# Side-chain swaps in an antibody Fv against a cupin domain protein

The starting design was an antibody Fv, modelled with loops from both VH and VL resting on its target, a Cupin type-2 domain-containing protein. Every structure and every effect on binding described here was computed by a predictive model, not measured.

Target sequence: MQASIKKLNLEDEFYTPEQCFIIEQSNSGDDPDVSIARARVEPGVTTRWHRLVGTVERYVIIQGLGRVEVGSLLPQEVAPGDIVLIPPECRQRIANIGSEDLIFLAICTPRFSDAVYFDIEDHSKGLA

Starting design: VH: EVTLKESGPALVKPTQTLTLTCTFSGFSLTEFGMVAGWIRQPPGKALEWLANINRNDEKLYNPSLKNRLTISKDTSKNQVVLTMTNMDPVDTATYYCARSLYGDRDVWGQGTMVTVSS VL: DIQMTQSPSSLSASVGDRVTITCLASEDVRGVLAWYQQKPGKAPKLLIYAADDLQSGVPSRFSGSGSGTDYTLTISSLQPEDFATYYCQQLFSSTRTFGGGTKVEIK

Co-folded model of the target and the binder:
Amino acid sequence: MQASIKKLNLEDEFYTPEQCFIIEQSNSGDDPDVSIARARVEPGVTTRWHRLVGTVERYVIIQGLGRVEVGSLLPQEVAPGDIVLIPPECRQRIANIGSEDLIFLAICTPRFSDAVYFDIEDHSKGLA
Amino acid sequence: EVTLKESGPALVKPTQTLTLTCTFSGFSLTEFGMVAGWIRQPPGKALEWLANINRNDEKLYNPSLKNRLTISKDTSKNQVVLTMTNMDPVDTATYYCARSLYGDRDVWGQGTMVTVSS
Amino acid sequence: DIQMTQSPSSLSASVGDRVTITCLASEDVRGVLAWYQQKPGKAPKLLIYAADDLQSGVPSRFSGSGSGTDYTLTISSLQPEDFATYYCQQLFSSTRTFGGGTKVEIK
């Protein structure tokens, strides 16, 4: 990894089937141990249930008011400055319960890979 | 329905460059979570991963073949292309293209046999 | 460069037998591992993903287990259609390495 500065560019944002907007701010093979994404969830939206295999995910709340559900924990509200720690294989979703965009950083260790992501909303056994 | 079809020469002479094209139907190469790639299998031998390309054009290569391989995609034609330089008889194999969508939605082509001989 | 050592390389078994195939990774692959079945002249078919999750449409006699570097595919009661070659693949590292394969033959 060489020293560099990665500037935020809002035009890089894309919509995902998870029902949020993502900017992959840092995710490359040059930095295999960490990836950092900016996630944006519109008011009234809840992301789909998903899990990451072999990968820890952390939310760092930057803006807005959310309600997060992680594993078997009861739903909890989160606000700017709050951190959500999500162990590997742990089901997760977050809802924007406020009137402005919910913005958080999603930090994965190791770096996010498509091979580890699983949408579990429609799983036959249900994870309620 | 998602299908993948490999196309390219069935016979290549030693030292020539092989070009294989994988054409996708029913699926966009811009879809989030998409990873497309190539795997080969010599007759009677194990599967060998060659290269991957994702929707963001990040390219990964088998390190033992890295200087011989180039992978690219053309999203307007829904195609993924592999080139392999300096072909040798040991490269005789069935070449498969495959796509994964996240970790659990694999689709494979039927494979194309490439024979390298003079 | 994660090496996948698959064992045995071949085995003979009878219908109804319990079959166990192992994959050993040179490094921790954190459960990011798939199992494939391949019949002669066909492309591989995904059986198990995420080490232990069964792909849709795959019979429940197939199961996966393991963590870290050690992974196992089990067929609880071998059926005639299960005679094939089985491959593991790690997807944790960017190189996505396959095991050497296990040929399951009729006894």

Numbering runs sequentially along each chain and follows no antibody scheme. Binder residues carry a VH or VL label, and unlabelled residues belong to the target.

CDR-H3 lay along a short helix and the strand after it. There VH G103 made a backbone-to-backbone hydrogen bond with D114, VH Y102 rested on Y117, and VH D104 on F118. From the other heavy-chain loops, VH F32 covered F14, T16 and P17, VH R55 met F14, and VH V35 met D114. VH N56 hydrogen-bonded to E24, and VH E58 formed a salt bridge with R111.

In the light chain, VL R30 lay against G54, and VL V32 against V53, A115 and V116. VL Y49 and VL A50 both met F118, the alanine also reaching V53. VL D53 formed a salt bridge with R51, while VL L91 sat on A115 and VL F92 on P110.

## Round 1: VH N56Y

The call on VH N56Y was worse predicted binding than the start, so it was set aside. The asparagine in CDR-H2 had hydrogen-bonded to E24, and with tyrosine the model could not place the Fv reliably. A large ring may have been a poor substitute for a short polar contact.

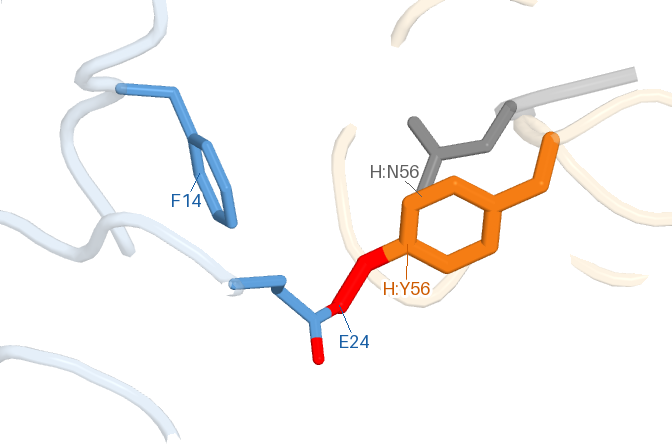
VH N56Y near target F14 and E24, with the old side chain in gray, the new one in orange and target residues in blue. Throughout, dashed lines are the polar contacts of just the one model drawn; some don't hold up in repeat predictions, and the text doesn't count them.

## Round 2: VH G103W

VH G103W was tried, and binding dropped, per the model. The glycine had held the CDR-H3 backbone against that of D114, whereas the variant had no dependable bound arrangement. Such a close approach probably left no room for tryptophan. The start remained the best design so far.

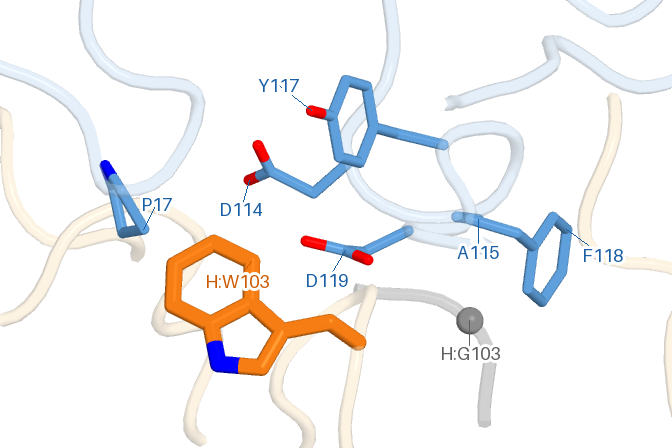
VH G103W, laid onto the earlier design's pose, with target P17, D114, A115, Y117, F118 and D119.

## Round 3: VL S94F

With VL S94F, the predicted association with the target improved greatly. The serine in CDR-L3 had made no consistent contact, but phenylalanine lay against R111 and S113 in a target loop. An aromatic face can pack along an arginine side chain, and the ring probably covered surface that serine could not reach. The swap was carried forward.

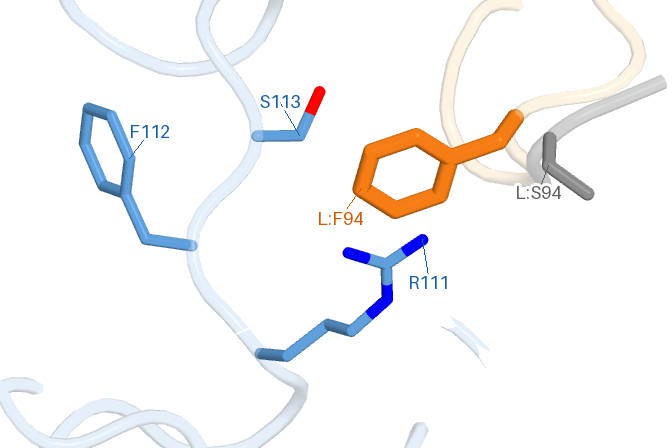
VL S94F beside target R111, F112 and S113.

## Round 4: VH F32T, VL G31N and VL Y49K

With the best design so far as the baseline, VH F32T, VL G31N and VL Y49K together raised predicted affinity. In CDR-H1, threonine kept the contacts with F14 and P17, gave up T16 in this model, and added a hydrogen bond to the backbone of Y15. A small hydroxyl-bearing side chain can suit a strand whose backbone is accessible.

VL N31 in CDR-L1 only grazed V53 and E89, much as glycine had grazed V53. The framework residue VL K49 lay on F118, as tyrosine had. Elsewhere, VH G103 gained a backbone hydrogen bond with Y117. The new hydrogen bonds may have helped, but no single swap could take the credit. All three were kept.

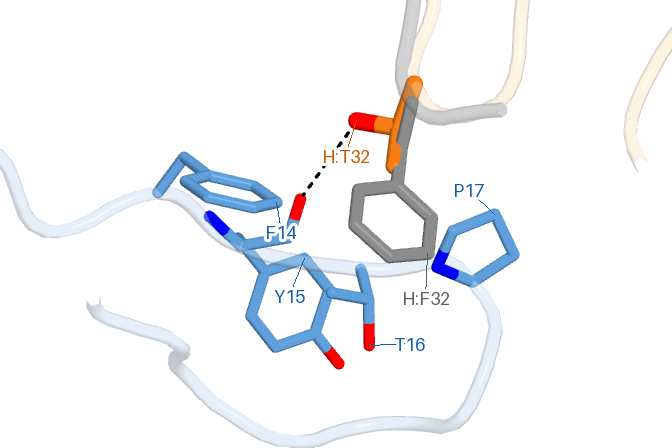
VH F32T with target F14, Y15, T16 and P17.

## Round 5: VH E58Y, VL V32I and VL K49G

Given VH E58Y, VL V32I and VL K49G, the variant was expected to bind far less well than the best design so far. The swaps touched the VH E58 salt bridge to R111, the VL V32 packing against V53 and V116, and the VL K49 contact with F118. No trustworthy placement emerged, so the damage could not be divided among them. None was kept.

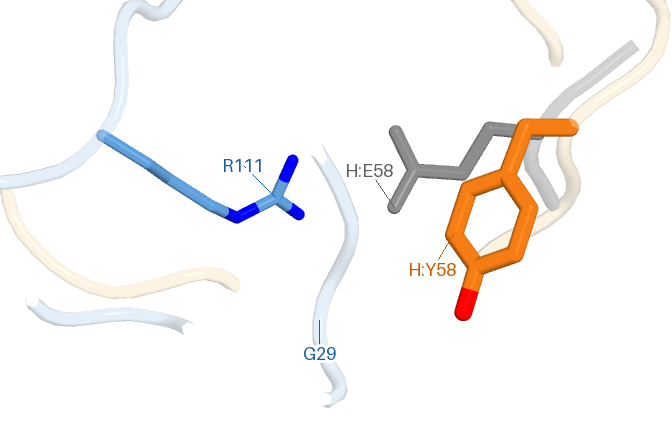
VH E58Y, laid onto the earlier design's pose, with target G29 and R111.

## Round 6: VH E58Q

With VH E58Q installed, the Fv was predicted to be a far inferior binder, and the swap was dropped. The CDR-H2 salt bridge to R111 disappeared, leaving glutamine in faint contact with N27. Glutamine is close to glutamate in size but neutral, which pointed to the charge as the important feature. The same loss of charge could have contributed in round 5.

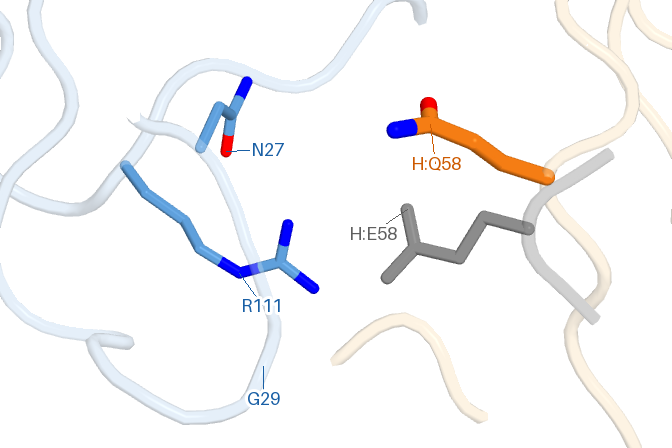
VH E58Q with target N27, G29 and R111.

## Round 7: VL R30S

For VL R30S, the computed call was far worse binding. The arginine in CDR-L1 had lain against G54, while serine merely brushed V53 and G54, and the Fv shifted on the target. A glycine leaves its backbone exposed, and a long side chain lying across it may have helped set the binding orientation. Arginine stayed.

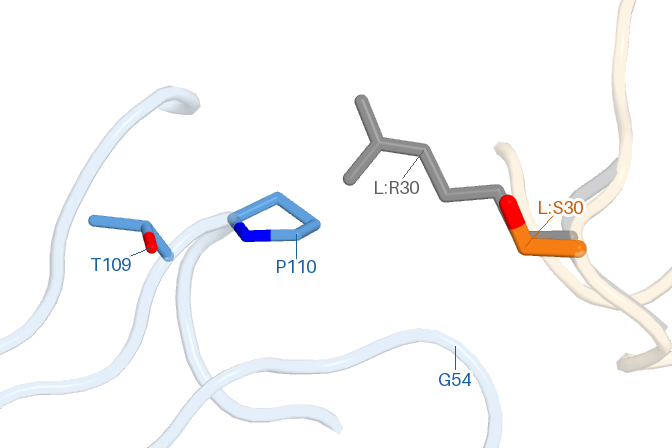
VL R30S with target G54, T109 and P110.

## Round 8: VL D53H

When VL D53H was tried, modelled binding fell steeply. The aspartate in CDR-L2 had paired with R51, and histidine settled against F118 instead. Ring packing apparently could not repay the loss of a negative charge opposite the arginine. The swap was discarded.

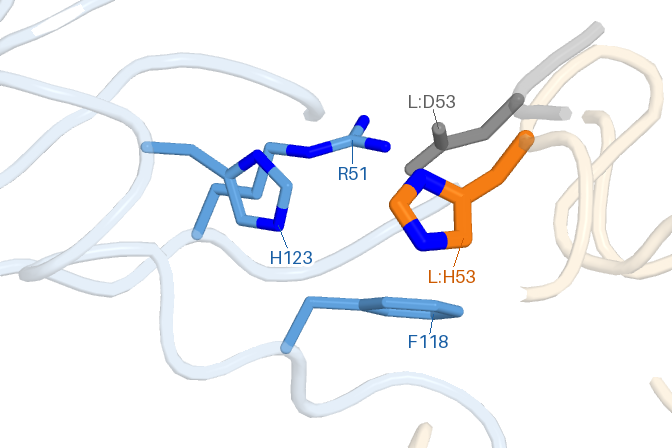
VL D53H with target R51, F118 and H123.

## Round 9: VH L60F

With VH L60F, association with the target seemed to improve in the model. Leucine at this CDR-H2 position had no lasting contact, and phenylalanine only just reached R111. The ring may have helped enclose an arginine already engaged by VH E58 and VL F94, though so light a contact did not fully explain the gain. The swap joined those from rounds 3 and 4.

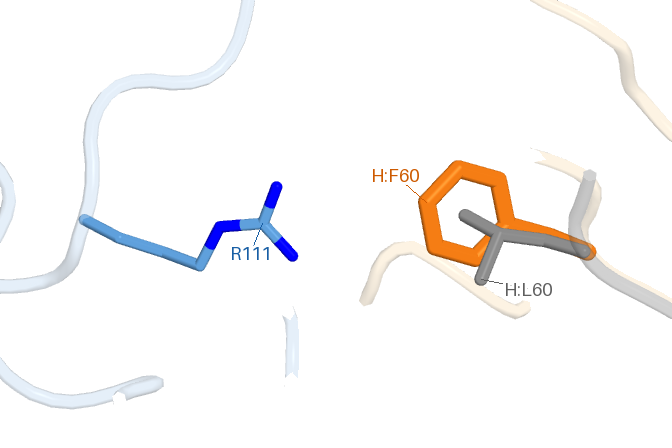
VH L60F near target R111.

## Round 10: VL A50I

Against the best design so far, VL A50I lowered predicted affinity. Isoleucine met V53 and F118 from CDR-L2 just as alanine had, but VH V35 lost contact with D114 and VL L91 with A115. The larger, branched side chain may have acted as a wedge, easing the Fv away from the short helix. Alanine was retained.

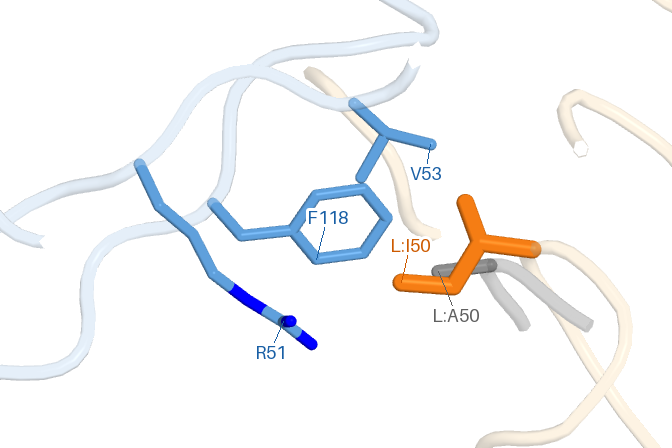
VL A50I with target R51, V53 and F118.

## Round 11: VL K49Y

Given VL K49Y, which restored the starting residue, the variant was expected to bind about as well as the best design so far. Both side chains rested on F118. VH D104 picked up a contact with F118, while VH V35 lost its contact with D114. Either a ring or lysine's long aliphatic stem seemed adequate here, suggesting that the gain in round 4 owed more to the other swaps. Lysine stayed in place.

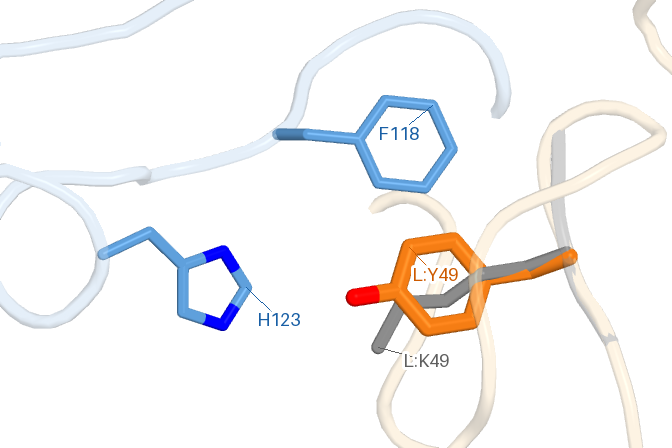
VL K49Y with target F118 and H123.

## Round 12: VL F94Q

With VL F94Q installed, the model predicted an inferior binder. Glutamine only skimmed R111 and S113, where phenylalanine had packed against both. Serine and glutamine had now each fared worse than the ring, which suggested that this spot favored a broad nonpolar surface over a polar side chain, short or long. Phenylalanine was kept.

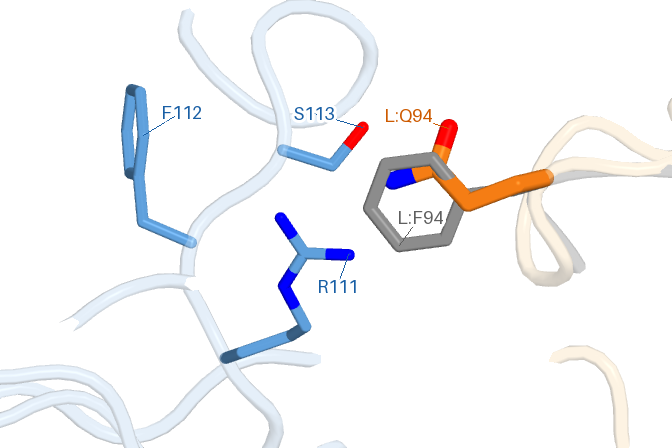
VL F94Q with target R111, F112 and S113.

## Round 13: VH Y102I

The call on VH Y102I was much weaker predicted binding, and it was not kept. Tyrosine in CDR-H3 had spanned P17, D114 and Y117. Isoleucine held on to D114 and Y117 and added A115 and F118, but lost P17. Rings pack well against proline, and the tyrosine may have mattered because it bridged two separate stretches of the target chain. Gaining neighbours did not by itself mean a better fit.

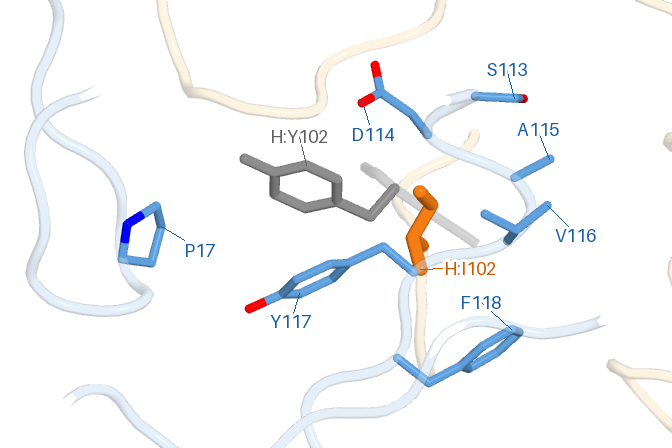
VH Y102I with target P17 and the stretch from S113 to F118.

## Round 14: VL R30K, VL A50I and VL D53G

VL R30K, VL A50I and VL D53G were tried together, and binding dropped sharply, per the model. Lysine preserved the contact with G54, and isoleucine those with V53 and F118. Glycine lost the salt bridge to R51 and made no stable contact in its place. That loss was a plausible cause, in line with round 8, but VL A50I had also hurt on its own and VL R30K was never tested alone. All three were rejected.

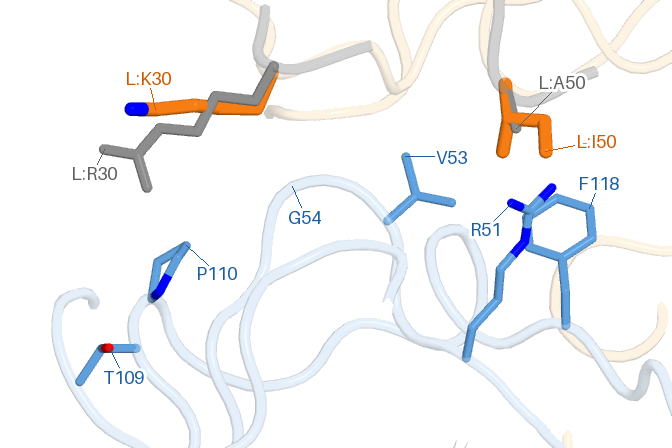
VL A50I and VL R30K with target R51, V53, G54, T109, P110 and F118.

## The final design

The best design overall came from round 9 and was predicted to bind far better than the start, with a confidently modelled interface. It carried VH F32T, VH L60F, VL G31N, VL Y49K and VL S94F.

Final design: VH: EVTLKESGPALVKPTQTLTLTCTFSGFSLTETGMVAGWIRQPPGKALEWLANINRNDEKFYNPSLKNRLTISKDTSKNQVVLTMTNMDPVDTATYYCARSLYGDRDVWGQGTMVTVSS VL: DIQMTQSPSSLSASVGDRVTITCLASEDVRNVLAWYQQKPGKAPKLLIKAADDLQSGVPSRFSGSGSGTDYTLTISSLQPEDFATYYCQQLFSFTRTFGGGTKVEIK

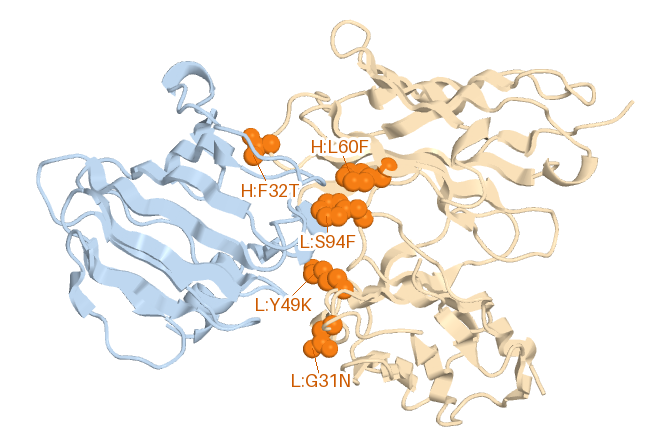
The whole final complex, with the target in pale blue, the binder in pale orange and the side chains that differ from the start as orange spheres.

## What this target wants from a binder

The predictions favored acidic side chains opposite two target arginines, with VH E58 facing R111 and VL D53 facing R51. They also favored aromatic rings in particular places: VL F94 over R111 and S113, VH F60 near R111, and VH Y102 spanning P17, D114 and Y117.

Small residues were preferred where the chains came close, namely VH G103 against the backbone of D114 and Y117, and VL A50 against V53 and F118. The long VL R30 did much better than serine over G54. VH T32 offered a hydrogen bond to the Y15 backbone, although it was only tested as part of a group of swaps. VL position 49 accepted either lysine or tyrosine against F118.

The changes to avoid, according to the predictions, were removing either acidic charge, adding bulk at VH G103 or VL A50, and putting tyrosine at VH N56. They also argued against shortening VL R30 to serine, and against trading the ring of VL F94 for a polar side chain or that of VH Y102 for a branched aliphatic one.